Target, a bacterial acylphosphatase: MAAIIARRFLISGRVQGVFFRWFAKERADSLSLKGWVCNLPDGKVEVWAEGEEDKIRELRSHLQQGPPEAYVTSVQETEEEPRRIYTNFSISHFYR

Starting binder, a 121-residue nanobody (VHH): QVQLVESGGGLVQAGGSLRLSCAASGFTLSKRYTAWYRQAPGKEREWVAAIGARLGLTRYADSVKGRFTISRDNAKNTVYLQMNSLKPEDTAVYYCNVVERLSDDYFRPYWGQGTQVTVSA

Structure prediction before any mutation:
Amino acid sequence: MAAIIARRFLISGRVQGVFFRWFAKERADSLSLKGWVCNLPDGKVEVWAEGEEDKIRELRSHLQQGPPEAYVTSVQETEEEPRRIYTNFSISHFYR
Amino acid sequence: QVQLVESGGGLVQAGGSLRLSCAASGFTLSKRYTAWYRQAPGKEREWVAAIGARLGLTRYADSVKGRFTISRDNAKNTVYLQMNSLKPEDTAVYYCNVVERLSDDYFRPYWGQGTQVTVSA
């Protein structure tokens, strides 16, 4: 059984208003990851992802690239405990 | 009624070229995020190329960079994927995805039916 891990990503740069949340959701869905993505008030994007470690690593690579017209200056990654409550990957209306 | 129709797929020998089209009706493609995806049998859907909504800047997957070109013709309401130097590993069903931002937090995706590309050795 592959271990399920959780990661929180904080993405900085010109990352809002460029379809970043859609990009993140589509990539996470294709990787069978669960969690959420949201815009933060300070202009950053935050991602919570749960799933297999190799798939989360692949997601991180996509987040560092970003969609067209995004300019990613950093991706801060934090280890977290899986919450195991998510059934899909969603664009969140509520901050966390 | 919104429709996306892909066309231009087919069988081609390695090293050849194809141009895929994604024609939209029922809405306009200008100022909308558009991407091409592909899916080979038994594999996960793979993002290939995208063109941005506002500036029309492009981005490509590493596996196709330098060989494929995405473009948008607003007058014809069509997005293209020019595929050059095709390889057998490019064999897949190619899908057009257009995304409409309806509000700050709500995105509406549209998908075409797909077009088959087969590259023989």

The site on the target includes a helix bearing R21, W22, E26 and R27, the nearby loop residue F19, a stretch from Q65 to A70, and I91 to H93 near the C-terminus. The nanobody's CDR2 loop meets target P68 and E69, its CDR3 loop covers target F19, R21 and W22, and its framework rests against the helix. Residues are numbered sequentially along each chain, without an antibody numbering scheme.

All structures and effects here come from comparing computed models, and none is measured. Each round is judged against the baseline, the best design so far, and its replacements are kept only if they improve on it.

## Round 1: A53L and L57I

In CDR2, A53 rests against target F19, while L57 packs against target E69 and hydrogen-bonds to it through the backbone. What do A53L and L57I do together?

Result: Predicted affinity is lower. L53 keeps the F19 contact and adds a backbone hydrogen bond to E69, but I57 loses its own, and binder R59 loses its bonds to target Q65 and P67. The new shapes may shift CDR2, though neither replacement can be singled out.

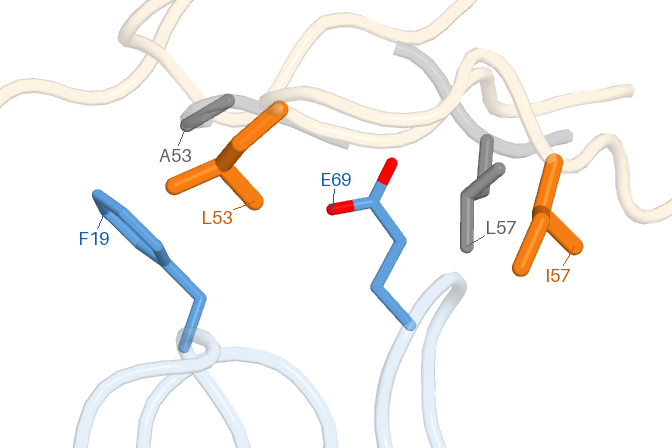
A53L and L57I beside target F19 and E69, with old side chains in gray, new ones in orange and target residues in blue. In every panel, a dashed line is a polar contact in that particular model; some don't hold up in repeat predictions, and the text doesn't count them.

## Round 2: L57Y and R101T

Binder L57 contacts target E69, and R101 in CDR3 lies on target F19, close to the like charge of target R21. How does the pair L57Y and R101T fare?

Result: The pair is predicted to be deleterious. Y57 preserves the E69 contacts, while T101 only grazes F19. Lost packing may outweigh the relief of charge repulsion, or the tyrosine may carry a cost of its own.

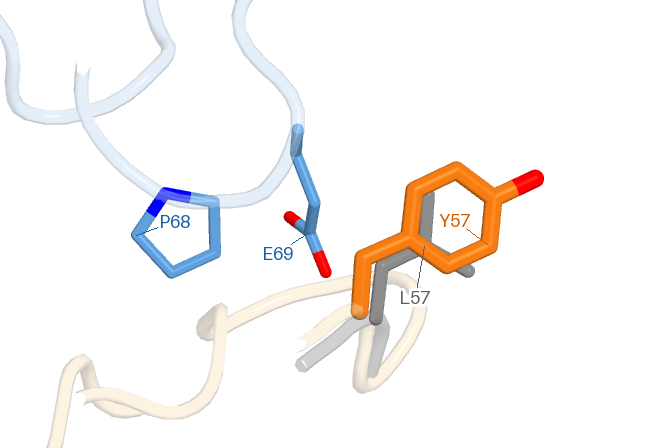
L57Y with target P68 and E69.

## Round 3: G56I and L57F

The backbones of binder G56 and L57 hydrogen-bond to target E69, which L57 also packs against. What follows from G56I and L57F?

Result: The variant has lower predicted affinity. F57 lies against target P68 and E69, but binder positions 55 to 57 lose their backbone bonds to E69, and binder A53 leaves target F19. The added bulk probably distorts the CDR2 turn.

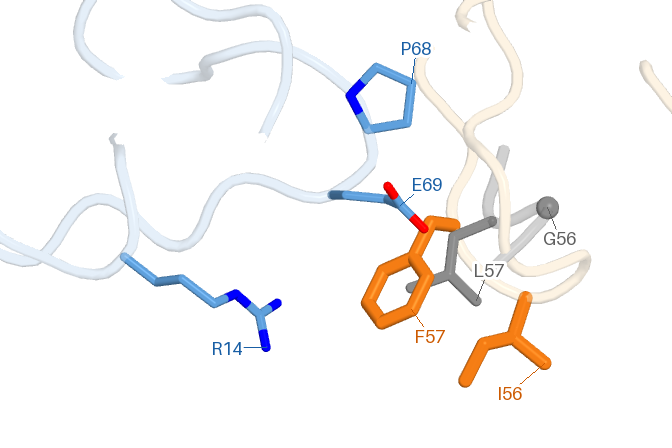
G56I and L57F near target R14, P68 and E69.

## Round 4: K31G and T34S

Neither K31 nor T34, both in CDR1, makes a lasting contact with the target. What is the effect of K31G with T34S?

Result: The replacements are predicted to be beneficial, and both enter the baseline. Neither new residue engages the target steadily, and binder R59 loses its hydrogen bond to target P67, so the contacts do not explain the gain.

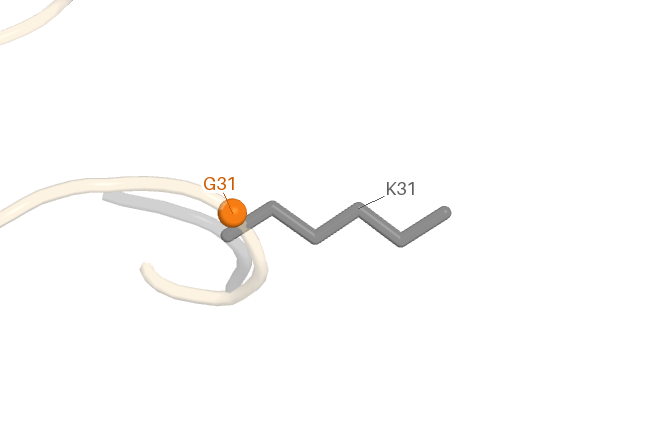
K31G, with no target residue close enough to be drawn.

## Round 5: R54Y and V99G

R54 in CDR2 bonds through its backbone to target E69, and V99 in CDR3 sits against target F19 and W22. What happens with R54Y and V99G?

Result: Predicted affinity is far lower, and the nanobody cannot be placed reliably on the target. Glycine would remove the hydrophobic side chain that meets those aromatic rings, a plausible cause, although R54Y may contribute.

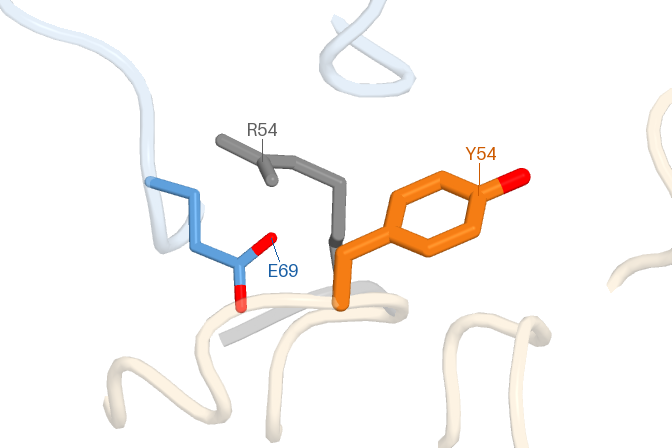
R54Y near target E69, with the variant laid onto the earlier design's pose.

## Round 6: L55N

L55 in CDR2 touches target E69 and makes a backbone hydrogen bond to it. How does L55N compare with the baseline?

Result: This replacement is predicted to be deleterious. N55 retains those contacts and binder R54 gains a salt bridge to E69, but binder G56 and L57 lose their backbone bonds to it, and L57 moves onto target P68. The salt bridge apparently fails to compensate for the rearranged turn.

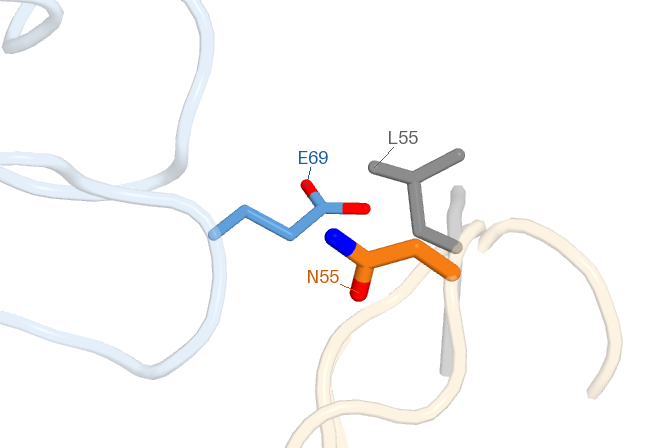
L55N beside target E69.

## Round 7: G52T and R59Q

In CDR2, G52 only brushes target P68 and E69. Binder R59 lies along that loop and hydrogen-bonds to the backbone of target Q65, G66 and A70. What do G52T and R59Q bring?

Result: Together they are predicted to be strongly deleterious. T52 presses on P68 and E69 and bonds to E69, while Q59 bonds to target R27 and G66 but lets go of Q65 and A70. Binder A50, A53 and R54 also lose contacts. Crowding at position 52 and a shorter reach at 59 could both be responsible.

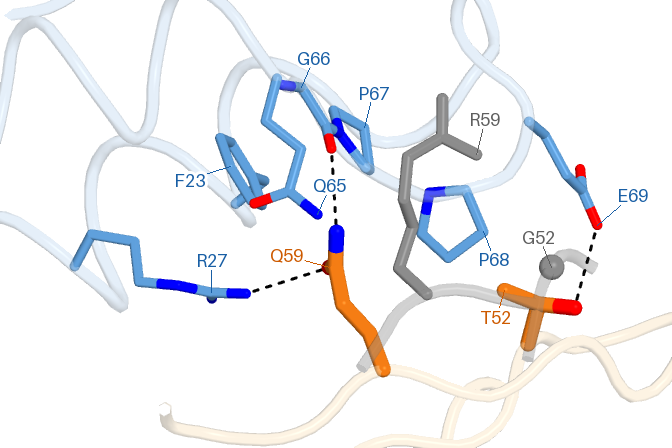
G52T and R59Q with target F23, R27 and Q65 through E69.

## Round 8: L57R and F107I

Binder L57 contacts target E69, and F107 in CDR3 nestles among target F19, R21, W22 and I91. Where do L57R and F107I leave the design?

Result: Its predicted affinity is much lower. R57 packs against target P68 and E69 but loses the backbone bond and forms no salt bridge. I107 no longer reaches R21, and binder Y37 loses its hydrogen bond to target E26. Isoleucine may fill the space less well than a flat ring, but its share of the loss is unknown.

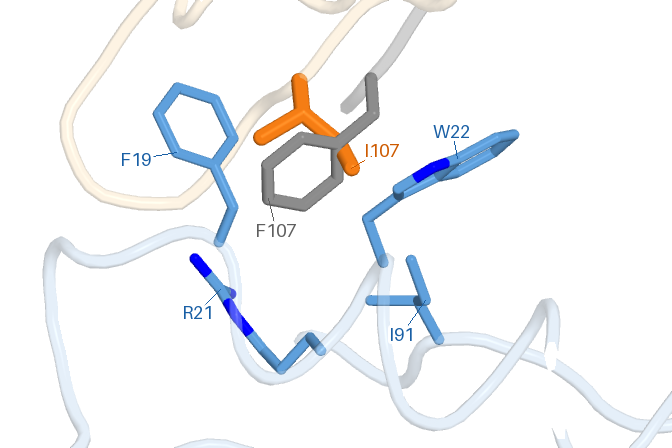
F107I among target F19, R21, W22 and I91.

## Round 9: R32K and R101Q

R32 in CDR1 has no stable target contact, while binder R101 lies on target F19 near positively charged target R21. What comes of R32K and R101Q?

Result: Predicted affinity is higher, and both replacements join the baseline. K32 makes no lasting contact either. Q101 removes the like charge while keeping the F19 packing that threonine largely lost in round 2. That is a likely explanation, though R32K may also help.

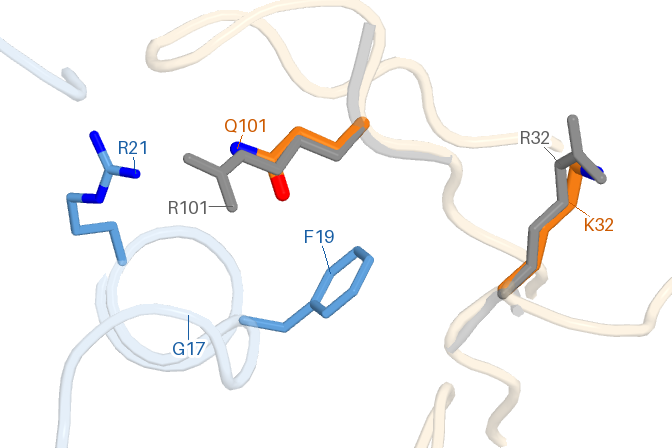
R101Q and R32K, with target G17, F19 and R21.

## Round 10: L55R

Binder L55 still meets target E69 through packing and a backbone hydrogen bond. What does L55R do?

Result: It is predicted to be neutral, so the baseline keeps leucine. R55 makes the same contacts and no salt bridge. Arginine's long aliphatic stem may stand in for leucine and preserve the turn in a way that the short, polar asparagine does not.

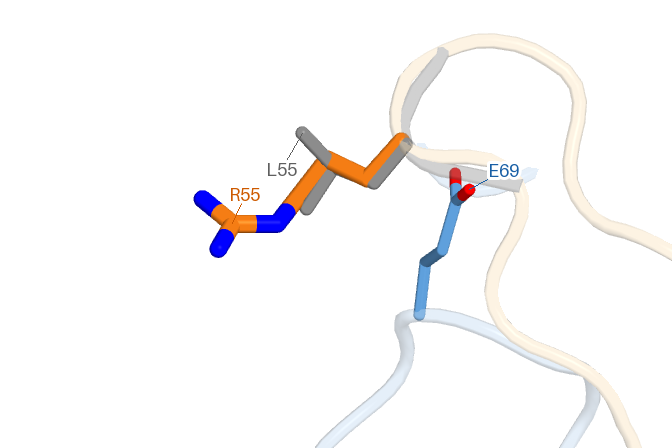
L55R next to target E69.

## Round 11: G56Y

G56 in the CDR2 turn offers target E69 a backbone hydrogen bond. How does the design respond to G56Y?

Result: Predicted affinity falls. Y56 keeps its backbone bond, but neighboring L57 loses its own and gains contact with target P68. Together with round 3, this suggests that the turn benefits from glycine's conformational freedom.

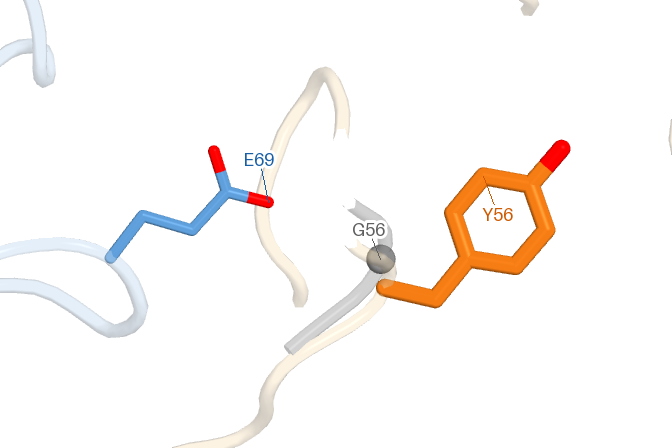
G56Y beside target E69.

## Round 12: G52E and V99F

Binder G52 lightly touches target P68 and E69, and binder V99 packs against target F19 and W22. What is the outcome of G52E with V99F?

Result: The combination is predicted to be highly deleterious, and no dependable model of the complex emerges. Glutamate would bring bulk and negative charge close to E69, while phenylalanine may overfill valine's space. Either could disrupt the interface.

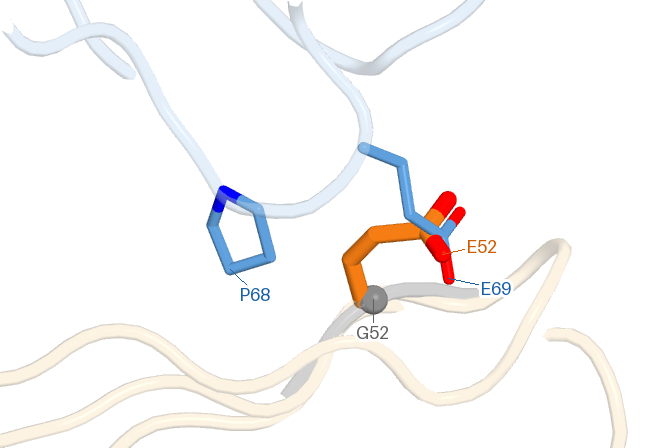
G52E near target P68 and E69, with the variant superimposed on the earlier design's pose.

## Round 13: A53W and E100M

A53 in CDR2 rests on target F19, which E100 in CDR3 only skims. What do A53W and E100M change?

Result: They lower predicted affinity. W53 packs against target V18 and F19, bonds to the backbone of target G17 and makes a backbone bond to target E69. M100 has no steady partner. The added contacts do not explain the loss, and show that touching more of the target need not improve a design.

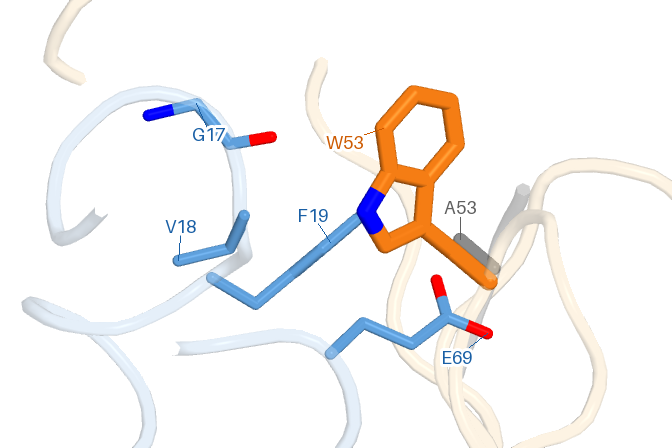
A53W with target G17, V18, F19 and E69.

## Round 14: V99Y

Binder V99 lies against the rings of target F19 and W22. What does V99Y do on its own?

Result: The replacement is predicted to be severely deleterious, leaving the nanobody's placement uncertain. There are no reliable new contacts to read, but tyrosine is probably too large for a space that suits valine.

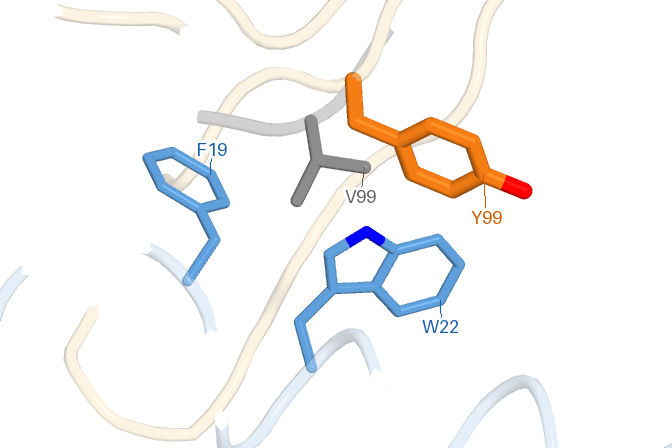
V99Y with target F19 and W22.

## Round 15: A53K and P109Y

Binder A53 contacts target F19, and P109 in CDR3 sits on target W22. How do A53K and P109Y perform?

Result: Predicted affinity is far lower. K53 keeps the F19 contact and adds hydrogen bonds to target G17 and E69, whereas Y109 scarcely reaches W22. Proline may both stack on the tryptophan and brace CDR3, but the lysine could share the blame.

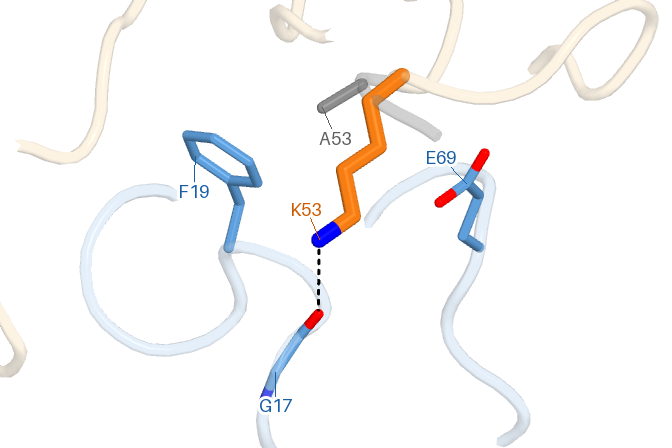
A53K near target G17, F19 and E69.

## Round 16: V99L and Q101R

In CDR3, V99 touches target F19 and W22, and Q101 also touches F19. What happens with V99L and Q101R?

Result: The pair is predicted to be strongly deleterious. L99 contacts the same rings, while R101 returns a positive charge to the vicinity of target R21, and binder D104 loses its salt bridge to that residue. Repulsion would agree with round 9, though even leucine may be a poor fit at position 99.

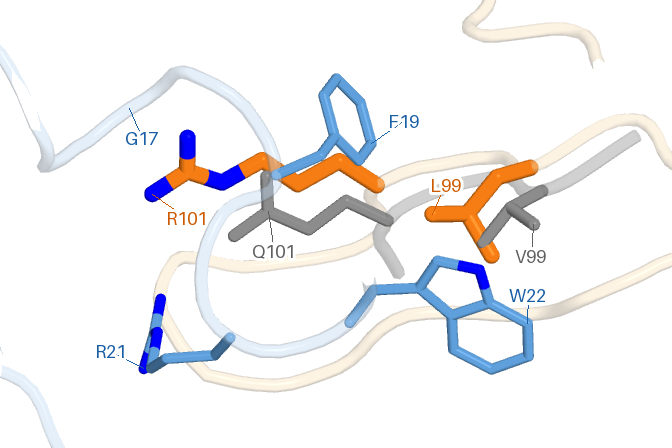
V99L and Q101R with target G17, F19, R21 and W22.

## Round 17: G52V

Binder G52 makes only glancing contact with target P68 and E69. What is the effect of G52V alone?

Result: Predicted affinity drops sharply. V52 packs against both residues, but binder A53 leaves target F19, and binder R54 and L55 lose their backbone bonds to E69. A side chain here seems to wedge CDR2 away from the target, which also fits the threonine and glutamate variants.

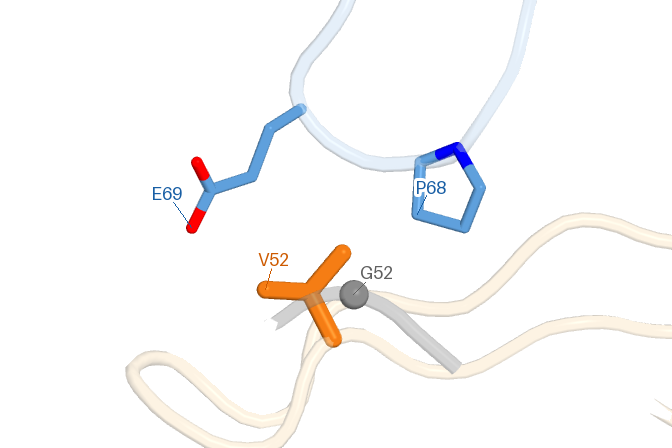
G52V beside target P68 and E69.

## Round 18: D105T

D105 in CDR3 forms a salt bridge with target R21, and both packs against and hydrogen-bonds to target H93. How does D105T fare?

Result: It is predicted to be beneficial and joins the baseline. T105 gives up the salt bridge, keeps the H93 contacts and adds packing against target I91. Threonine's methyl group probably suits that hydrophobic neighbor, while binder D104 still pairs with R21.

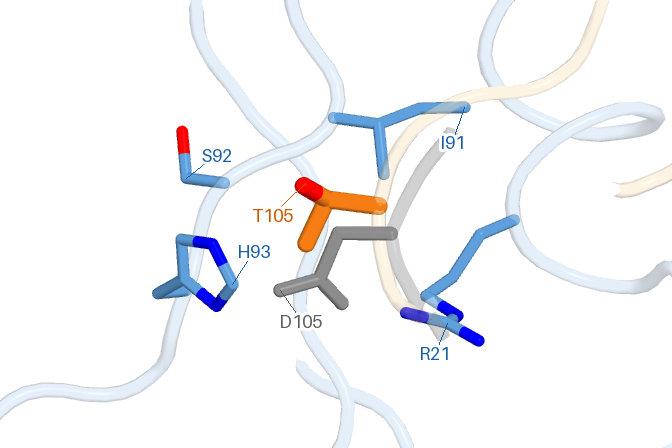
D105T with target R21, I91, S92 and H93.

## The final design

The best design carries K31G, R32K, T34S, R101Q and D105T. Its predicted affinity is far higher than that of the starting nanobody, and its interface is modelled with confidence.

Final sequence: QVQLVESGGGLVQAGGSLRLSCAASGFTLSGKYSAWYRQAPGKEREWVAAIGARLGLTRYADSVKGRFTISRDNAKNTVYLQMNSLKPEDTAVYYCNVVEQLSDTYFRPYWGQGTQVTVSA

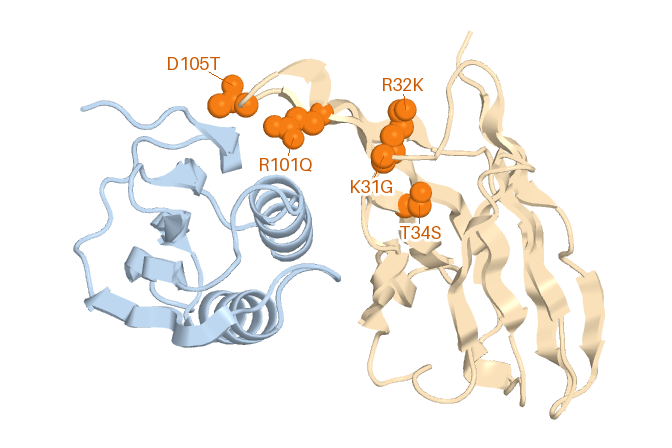
The whole final complex, with the target in pale blue, the binder in pale orange and side chains that differ from the start as orange spheres.

## What this target wants

Around target F19 and W22, the predictions favor closely fitted hydrophobic packing: a compact valine at binder position 99 and, on the evidence of paired replacements, alanine at 53, phenylalanine at 107 and proline at 109. Binder Y33, Y37 and W47 add aromatic contacts, though no round tests them.

At target P68 and E69, they favor a CDR2 turn whose backbone, from positions 54 to 57, bonds to E69. That means glycine at 52 and 56, leucine or arginine at 55, and probably leucine at 57, with the long side chain of binder R59 reaching the target backbone nearby.

Near target R21, the favored binder has an uncharged residue at 101 long enough to reach target F19, an aspartate at 104 for the salt bridge, and threonine at 105 against target I91 and H93. The predictions argue against bulk at binder positions 52, 56 and 99, against positive charge beside target R21, and against gaining side-chain contacts at the expense of the backbone bonds to target E69.